Minibinder variants against a Rhabditida globin domain-containing protein

The target was a globin domain-containing protein from Rhabditida.

Target sequence: MVNVDLLKKHASQYKLTRDTAGEYHKQLFTLHPEIAKYYDAEDIDPDSIPKAQKFIMLGQQELQFFFRLPDVVDNERQWRSALSSFKETFGDNNVPMSEFNKVTDAFLAAMQKNAGGVTPEQKKEWEELLAKAYADMKTWGWY

Starting binder sequence: GPLSPAEKREKDNREALKYLQLAIVNYMKAIKSGASEDKISDAKTFFMSFFPFFIELMIADGDYAMIAEALRFIEREAQ

The two are predicted to dock like this:
């Protein structure tokens, strides 16, 4: 069972502002440069990403998606609805769903910088939660 | 040739507008299709978190034309 209270508290420590919203994509393109092509960002220095309005907007959306998962994982209907809304709204029509399992380390790097660090327990619980999201979407045939 | 700073800013703002437009389109689609209350609430929450972020960015950049365009688009989609 994922420790939802631990993850809710950790998510609340990420002050999501225009100055912090782009960090996830900065980390994503630093750690996984091959993913930048899906965002039309191959030629952008990752250090410049947090200043780009596109990635401030997109980062706000994708970080909010991650932060909502602990709130809904224990309610099957709300869990499916949240993942369905992500698929429909941001479903990352630029990134194949099969690549989403690769983004966990970028998310954790953003949490390390902007959420007061990441303890081993927090890392383990986030990895389990995101693995569950990915596995459920695969089981449902969404990719 | 390469984009001037002003042209690059305009391109960035237009891409940000695209994401806001997608959020309102998906919210209205959930309502029109008779989606579950949870789906409608999720789509509303996404849009309502996006909108103030977008407005803050456009105000900071002084791009009031982009704000007006966004408001006109939202009005058309909500009809």
């Amino acid at each position: 069972m994922v420790n939802v209270d631990l993850l809710k508290k950790h998510a609340s420590q990420y002050k999501l502002t225009r100055d912090t919203a782009g960090e996830y994509h900065k980390q994503l393109f630093t750690l996984h440069p091959e993913i930048a092509k899906y965002y039309d960002a191959e030629d952008i220095d990752p250090d410049s990403i947090p200043k780009a309005q596109k990635f401030i907007m997109l980062g706000q959306q994708e970080l909010q998606f991650f932060f909502r998962l602990p709130d809904v994982v224990d309610n099957e209907r709300q869990w499916r609805s949240a993942l369905s809304s992500f698929k429909e709204t941001f479903g990352d029509n630029n990134v194949p769903m099969s690549e989403f399992n690769k983004v966990t380390d970028a998310f954790l790097a953003a949490m390390q910088k902007n959420a007061g660090g990441v303890t081993p327990e927090q890392k383990k619980e986030w990895e389990e939660l995101l693995a569950k999201a990915y596995a459920d979407m695969k089981t449902w045939g969404w990719y | 040739g390469p984009l001037s700073p002003a042209e690059k800013r305009e391109k960035d703002n237009r891409e940000a507008l695209k994401y806001l437009q997608l959020a309102i389109v998906n919210y209205m689609k959930a309502i029109k299709s008779g989606a579950s209350e949870d789906k409608i609430s999720d789509a509303k929450t996404f849009f309502m978190s996006f909108f103030p972020f977008f407005i803050e960015l456009m105000i900071a950049d002084g791009d009031y034309a982009m704000i007006a365009e966004a408001l006109r688009f939202i009005e058309r989609e909500a009809q």

All structures and outcomes were computed rather than measured, with changes in binding reflecting how a structure prediction model scored each variant's interface.

Step 1 combined F46V, F53H and E56Y on the binder's second helix, and the variant was predicted to bind more weakly than the start. Phe46 had rested against target Thr89 and Phe90, Phe53 had sat among target Thr17, Arg18, Ala21, Ile56, Met57 and Gln60, and Glu56 had only grazed Arg18. The variant could not be placed reliably. Lost nonpolar packing was a plausible cause, but no single mutation could be blamed.

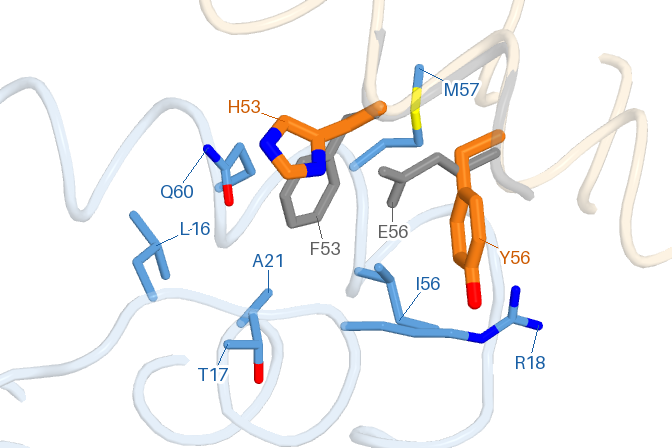
F53H and E56Y near target Arg18, Ile56 and Met57, with old side chains in gray, new ones in orange and target residues in blue. Here and below, any dashes link polar atoms that lie close in one sampled model; the text follows the consensus of the predictions, so the two can differ.

Step 2, F50H on the second helix, left predicted binding about the same, and the start remained the running best. Phe50 had lain against target Met57 and Gln61. Histidine kept that packing and added hydrogen bonds to target Gln60 and Gln61, while binder Asp12 picked up contacts with target Ala52 and Gln53. The site evidently tolerated a polar ring, though the added contacts brought no clear benefit.

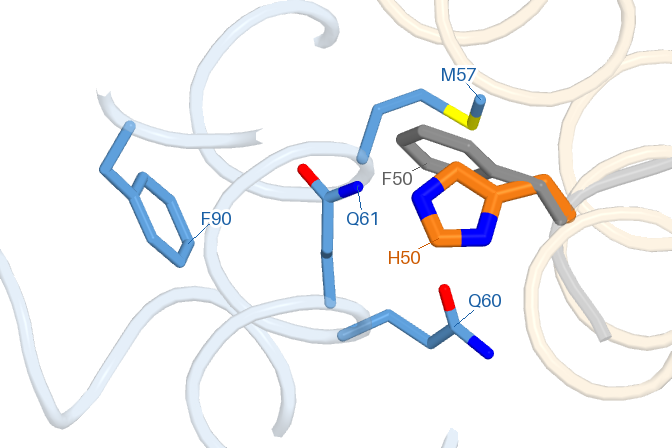
F50H with target Met57, Gln60, Gln61 and Phe90.

In step 3, F50W, F53Y and A60Y went into the second helix together, and the modelled interface deteriorated. Both phenylalanines had touched target Met57, whereas Ala60 had scarcely reached target Arg18. Each replacement was larger, so crowding was possible, but there was no dependable bound structure in which to check it.

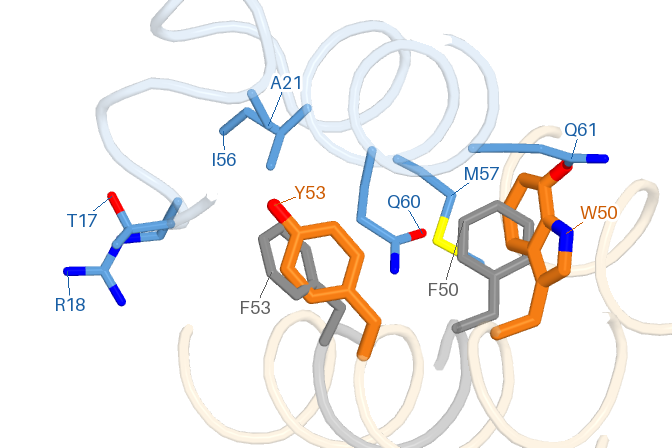
F53Y and F50W beside target Ile56, Met57, Gln60 and Gln61.

Step 4 made M58Y, which was inferior to the running best by the score. Met58, on the second helix, had only brushed target Gln53, yet with tyrosine the binder's placement became uncertain. The loss of so slight a contact did not explain the result, although a rigid ring may have been harder to accommodate than a flexible chain.

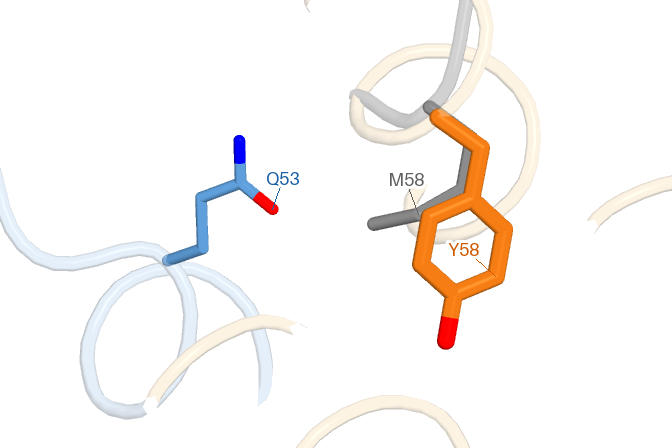
M58Y near target Gln53, with the variant laid onto the earlier design's pose.

Step 5 introduced F53Y alone, and the binder was predicted to bind more weakly. The mutation added only a hydroxyl to a ring surrounded in part by target Ala21, Ile56 and Met57. No trustworthy arrangement emerged for the variant, but the outcome suggested that this patch had little room for extra length or little tolerance for a polar group. The same mutation may have contributed to the decline in step 3.

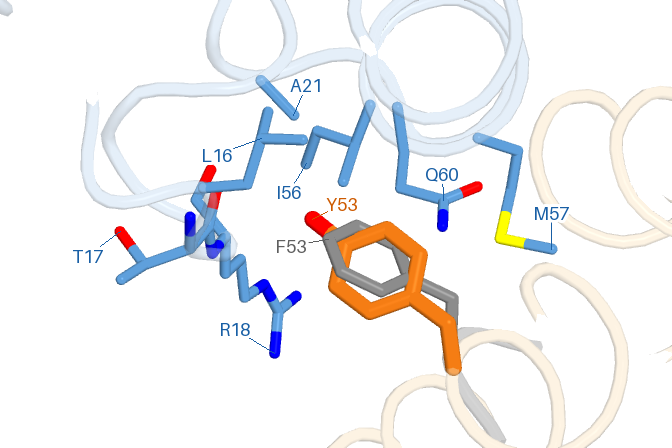
F53Y among target Thr17, Arg18, Ala21, Ile56 and Met57.

With D38Y in step 6, the modelled interface neither improved nor deteriorated appreciably, and the mutation was not kept. Asp38, early in the second helix, had formed a salt bridge with target Arg77. Tyrosine instead leaned against target Arg77 and Gln78, and binder Asp12 gained a contact with target Gln53. Packing appeared able to stand in for the charge pair.

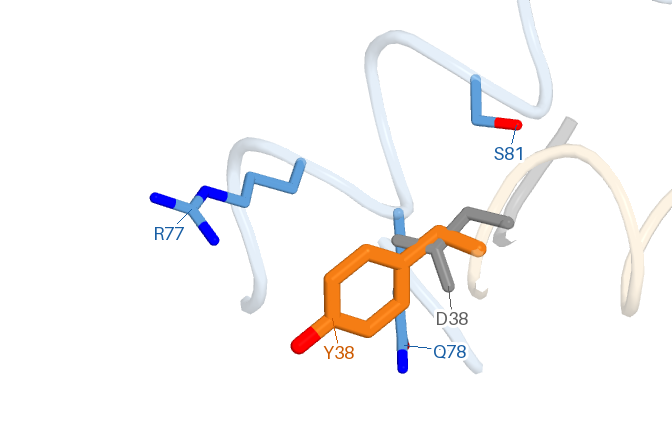
D38Y with target Arg77, Gln78 and Ser81.

Step 7 brought together K39A, D42Q and F53Q, all on the second helix, and predicted binding weakened. Lys39 had paired with target Glu88 and hydrogen-bonded to target Ser81 and Ser84. Asp42 had paired with target Arg68 and hydrogen-bonded to Ser81 and the backbone of target Ala82. The mutations removed both charges and made position 53 polar. Any of these could have mattered, and the new contacts could not be established.

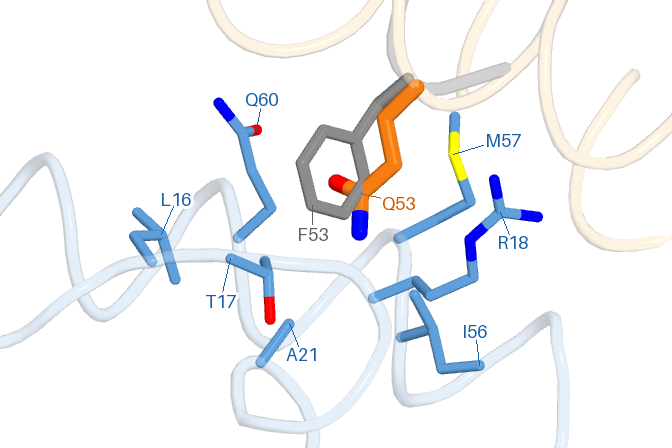
F53Q overlaid on the earlier design's pose, with target Arg18, Ala21, Ile56 and Met57.

Step 8, L57K, gave a variant that was inferior by the score. Leu57, on the second helix, had nestled against target Arg18, Ile56 and Met57. The lysine variant had no well-defined position on the target. A positive charge probably suited neither the two hydrophobic side chains nor the like-charged arginine.

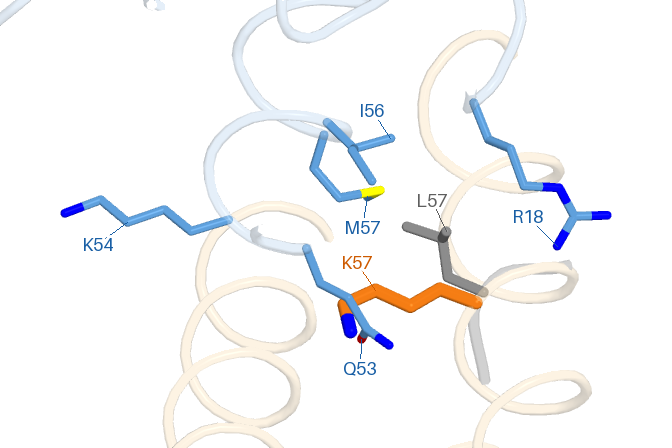
L57K superimposed on the earlier design's pose, near target Arg18, Ile56 and Met57.

Step 9 placed L22N on the first helix and was about level with the running best by the score. Leu22 had made only glancing contact with target Thr89, and asparagine found no consistent partner, while binder Asp12 again touched target Gln53. Position 22 seemed peripheral, and leucine was retained.

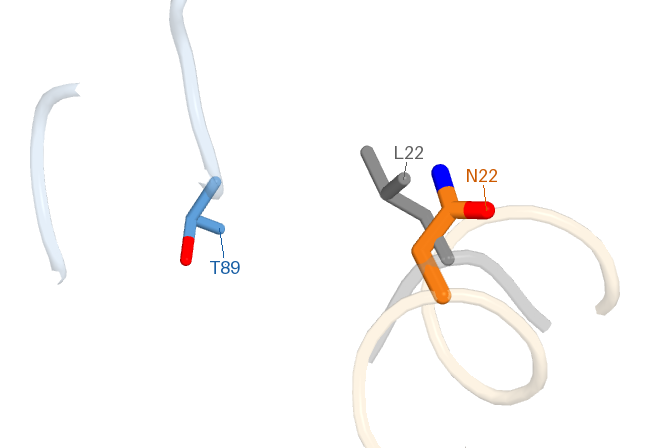
L22N beside target Thr89.

Step 10 combined Y19F and N26D on the first helix with M58K on the second, and the modelled interface deteriorated sharply. Tyr19 had rested on target Leu58. Asn26 had lain just within reach of target Glu88 and Thr89, as had Met58 of target Gln53. Removing the tyrosine hydroxyl or putting an acid near Glu88 might have been costly, but the variant gave no reliable complex and the effects could not be separated.

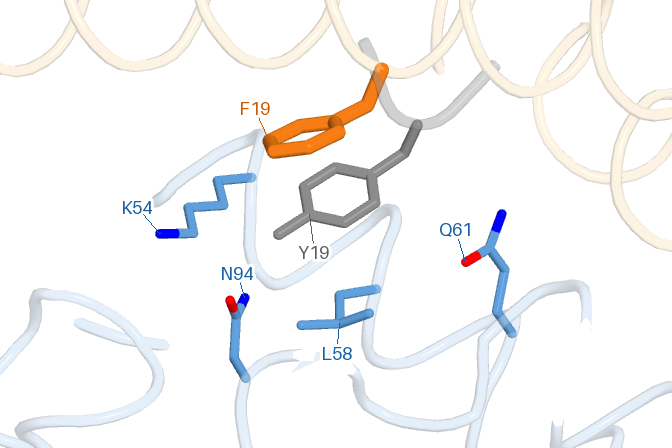
Y19F laid onto the earlier design's pose, with target Lys54, Leu58 and Gln61.

After N13T in step 11, predicted binding was essentially unchanged, so the start was still the running best. Threonine preserved the hydrogen bond that Asn13, on the first helix, had made to target Gln53, suggesting that either small polar residue served. Elsewhere, binder Asp12 gained contacts with target Ala52 and Gln53, and binder Phe53 lost its contact with target Met57.

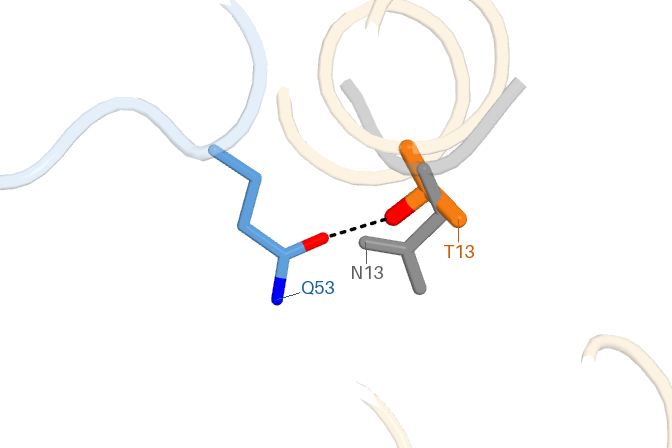
N13T next to target Gln53.

Step 12 made F50N, and the binder was predicted to bind much more tightly. Asparagine kept the phenylalanine's packing with target Met57 and Gln61 and added hydrogen bonds to target Gln61 and Gln64. An amide can both donate and accept hydrogen bonds, which plausibly suited these glutamines. Binder Asp12 also engaged target Ala52 and Gln53, but it had done so in steps 2 and 11 without benefit. Since histidine had also bonded to Gln61, the smaller size or the bond to Gln64 seemed the likelier explanation. This variant became the running best.

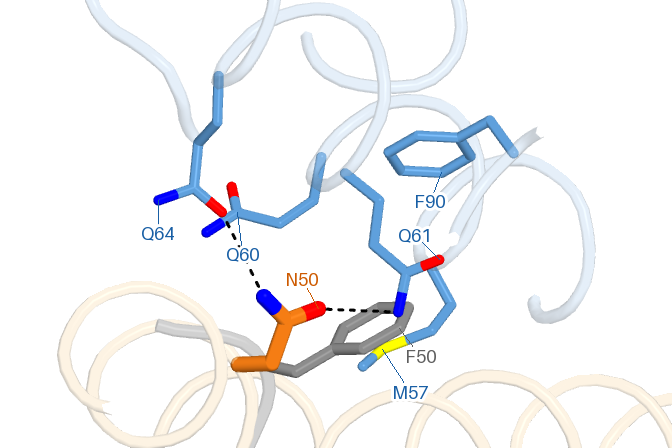
F50N with target Met57, Gln60, Gln61 and Gln64.

Step 13 added F46N to that design, and the result was inferior by the score. In the running best, Phe46 had packed against target Gln61 and Thr89. Asparagine hardly reached Gln61, and binder Asn50, a helical turn away, lost its hydrogen bond to target Gln64. The large ring probably both filled space and steadied its neighbor, so a substitution that helped at position 50 did not transfer to position 46.

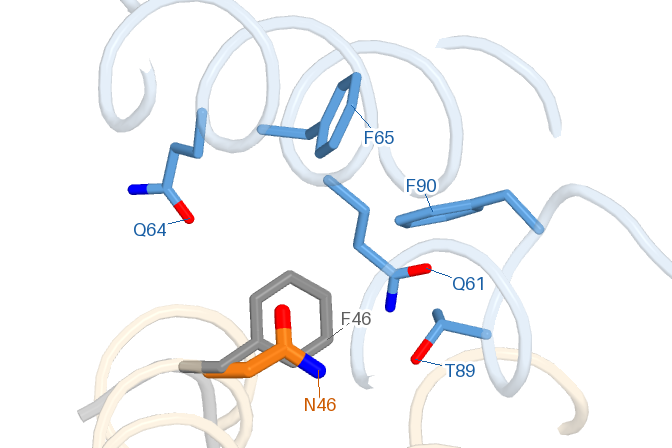
F46N among target Gln61, Gln64, Phe65, Thr89 and Phe90.

In step 14, Y19Q, N50Y and L57Q were made together, and the variant was predicted to bind far more weakly. Tyr19 had lain along target Lys54 and Leu58, with a backbone hydrogen bond to target Gln61. Asn50 had bonded to target Gln61 and Gln64, and Leu57 had contacted target Arg18, Gln53 and Ile56. Two packing residues became polar amides while position 50 regained a bulky ring. No credible binding geometry resulted, and the individual costs remained unknown.

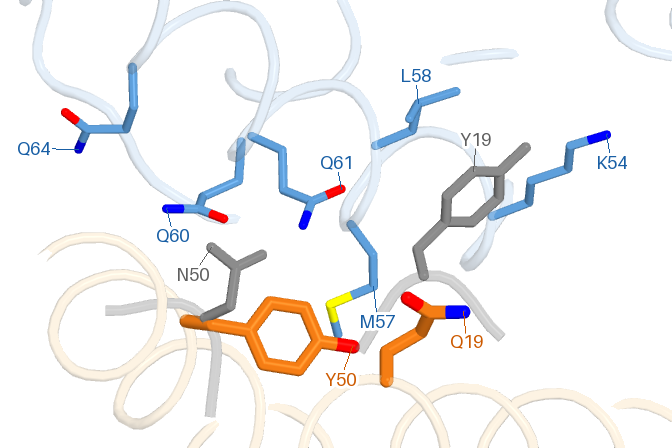
N50Y and Y19Q with target Lys54, Met57, Leu58, Gln61 and Gln64.

Step 15, D12T on the first helix, caused the modelled interface to deteriorate greatly. Asp12 had packed against target Ala52 and Gln53 and hydrogen-bonded to the backbone of target Gln53 and Lys54. Threonine retained most of this but no longer touched Ala52. Loss of that contact, or the poorer helix-forming tendency of a beta-branched residue, may have contributed, but the contacts did not account for so large a drop.

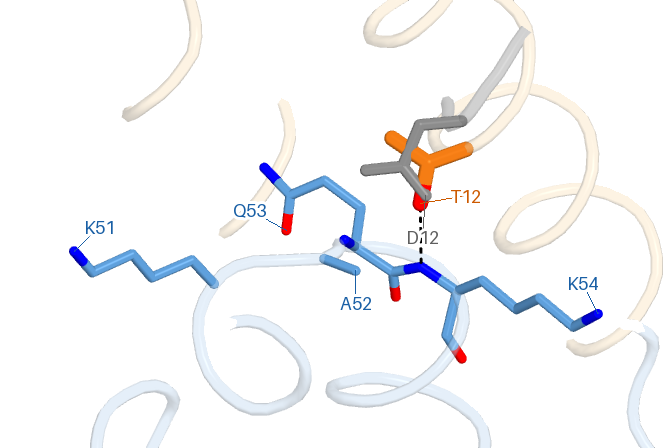
D12T beside target Lys51, Ala52, Gln53 and Lys54.

Step 16 introduced F53L, which was superior to the running best by the score. Leucine gave up the ring's contact with target Thr17 but kept those with target Arg18, Ile56, Met57 and Gln60. Binder Glu56 now packed against Arg18 and formed a salt bridge with it, and binder Ser49 gained a backbone hydrogen bond to Gln60. A smaller side chain that was still hydrophobic may have let the helix settle better, consistent with the weaker predictions for variants carrying tyrosine, histidine or glutamine here. F53L was carried forward with F50N.

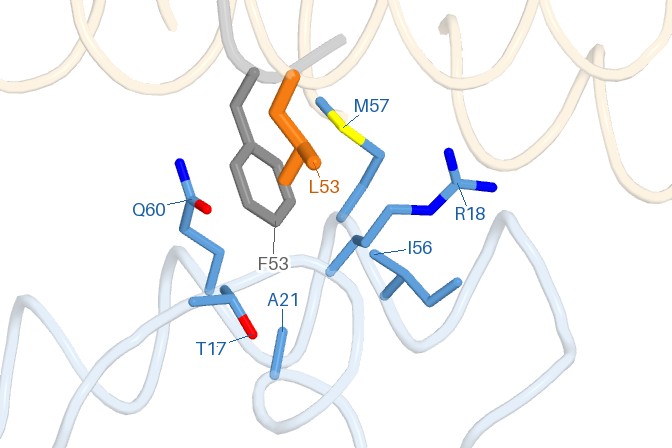
F53L among target Thr17, Arg18, Ile56, Met57 and Gln60.

With F54M in step 17, predicted binding became much weaker. Phe54, on the second helix, had rested against target Met57, and the methionine variant could not be positioned with any certainty. Aromatic rings often pack well against methionine, and a flexible chain may have failed to provide the same firm surface, although that contact alone did not explain the size of the loss.

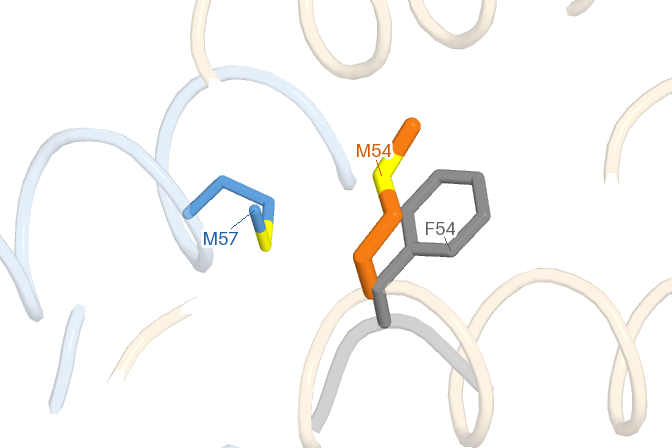
F54M next to target Met57.

Step 18 combined D12F, N50L and M58K, and the modelled interface improved, making this the running best. Where Asp12 had contacted target Ala52, Gln53 and Lys54, phenylalanine spread across target Asp40, Ala41, Ile44, Ala52, Lys54 and Phe55, with a hydrogen bond between its backbone and that of Lys54. Nearby, binder Lys8 gained a salt bridge with target Asp40. Leu50 gave up the asparagine's hydrogen bonds and packed against target Met57 and Gln60, while Lys58 replaced methionine's packing on target Gln53 with a hydrogen bond. Binder Tyr19 and Ser49 lost backbone hydrogen bonds, and binder Leu22 lost contact with target Thr89. The broad new packing of Phe12 was a plausible source of the gain, but none of these mutations was tested alone.

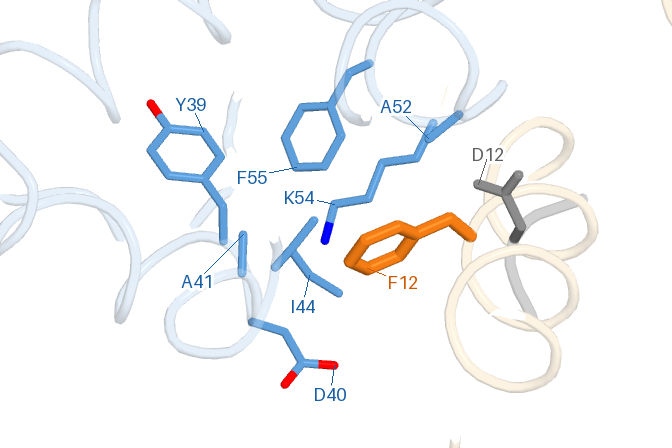
D12F with target Asp40, Ala41, Ile44, Ala52, Lys54 and Phe55.

The design from step 18 was the best overall and was predicted to bind far more tightly than the start, with a confidently modelled interface. It differed from the start by D12F, F50L, F53L and M58K.

Final binder sequence: GPLSPAEKREKFNREALKYLQLAIVNYMKAIKSGASEDKISDAKTFFMSLFPLFIELKIADGDYAMIAEALRFIEREAQ

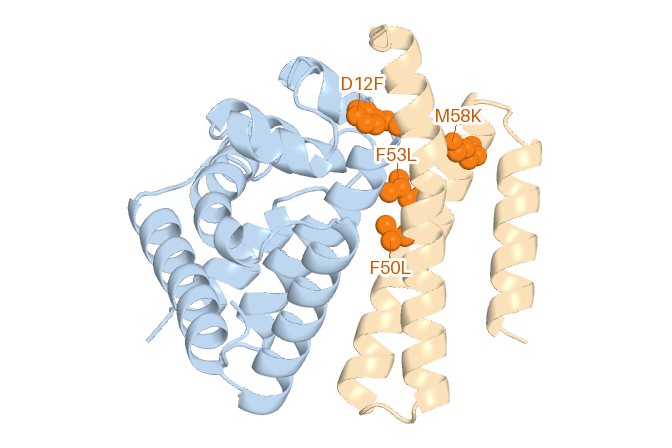
The whole final complex, with the target in pale blue, the binder in pale orange and the side chains that differ from the start as orange spheres.

Overall, the predictions favored a hydrophobic center around target Ile56 and Met57, supplied by binder Leu53, Phe54 and Leu57 and flanked by the rings of binder Tyr19 and Phe46. Position 53 did best with leucine. Position 50 did best with a compact side chain: asparagine gave a large gain alone, and leucine was accommodated in the best combination. That combination also placed a phenylalanine at position 12, against target Ala41, Ile44, Ala52 and Phe55.

Around this center, the favored design matched the target's charges, with binder Lys8 and Lys11 against target Asp40, binder Lys39 against target Glu88, and binder Glu15, Asp38, Asp42 and Glu56 against target Lys54, Arg77, Arg68 and Arg18, respectively. Binder Asn13, Lys58 and Asp61 offered hydrogen bonds to target Gln53. Most of these pairings were not tested singly, and binder positions 13, 22 and 38 each tolerated the one substitution tried.

The predictions argued against tyrosine at binder position 53 or 58, lysine at 57, threonine at 12, and replacing the rings at 46 and 54 with asparagine and methionine, respectively. Larger rings at 50 and histidine or glutamine at 53 also appeared unfavorable, though only in combination with other mutations.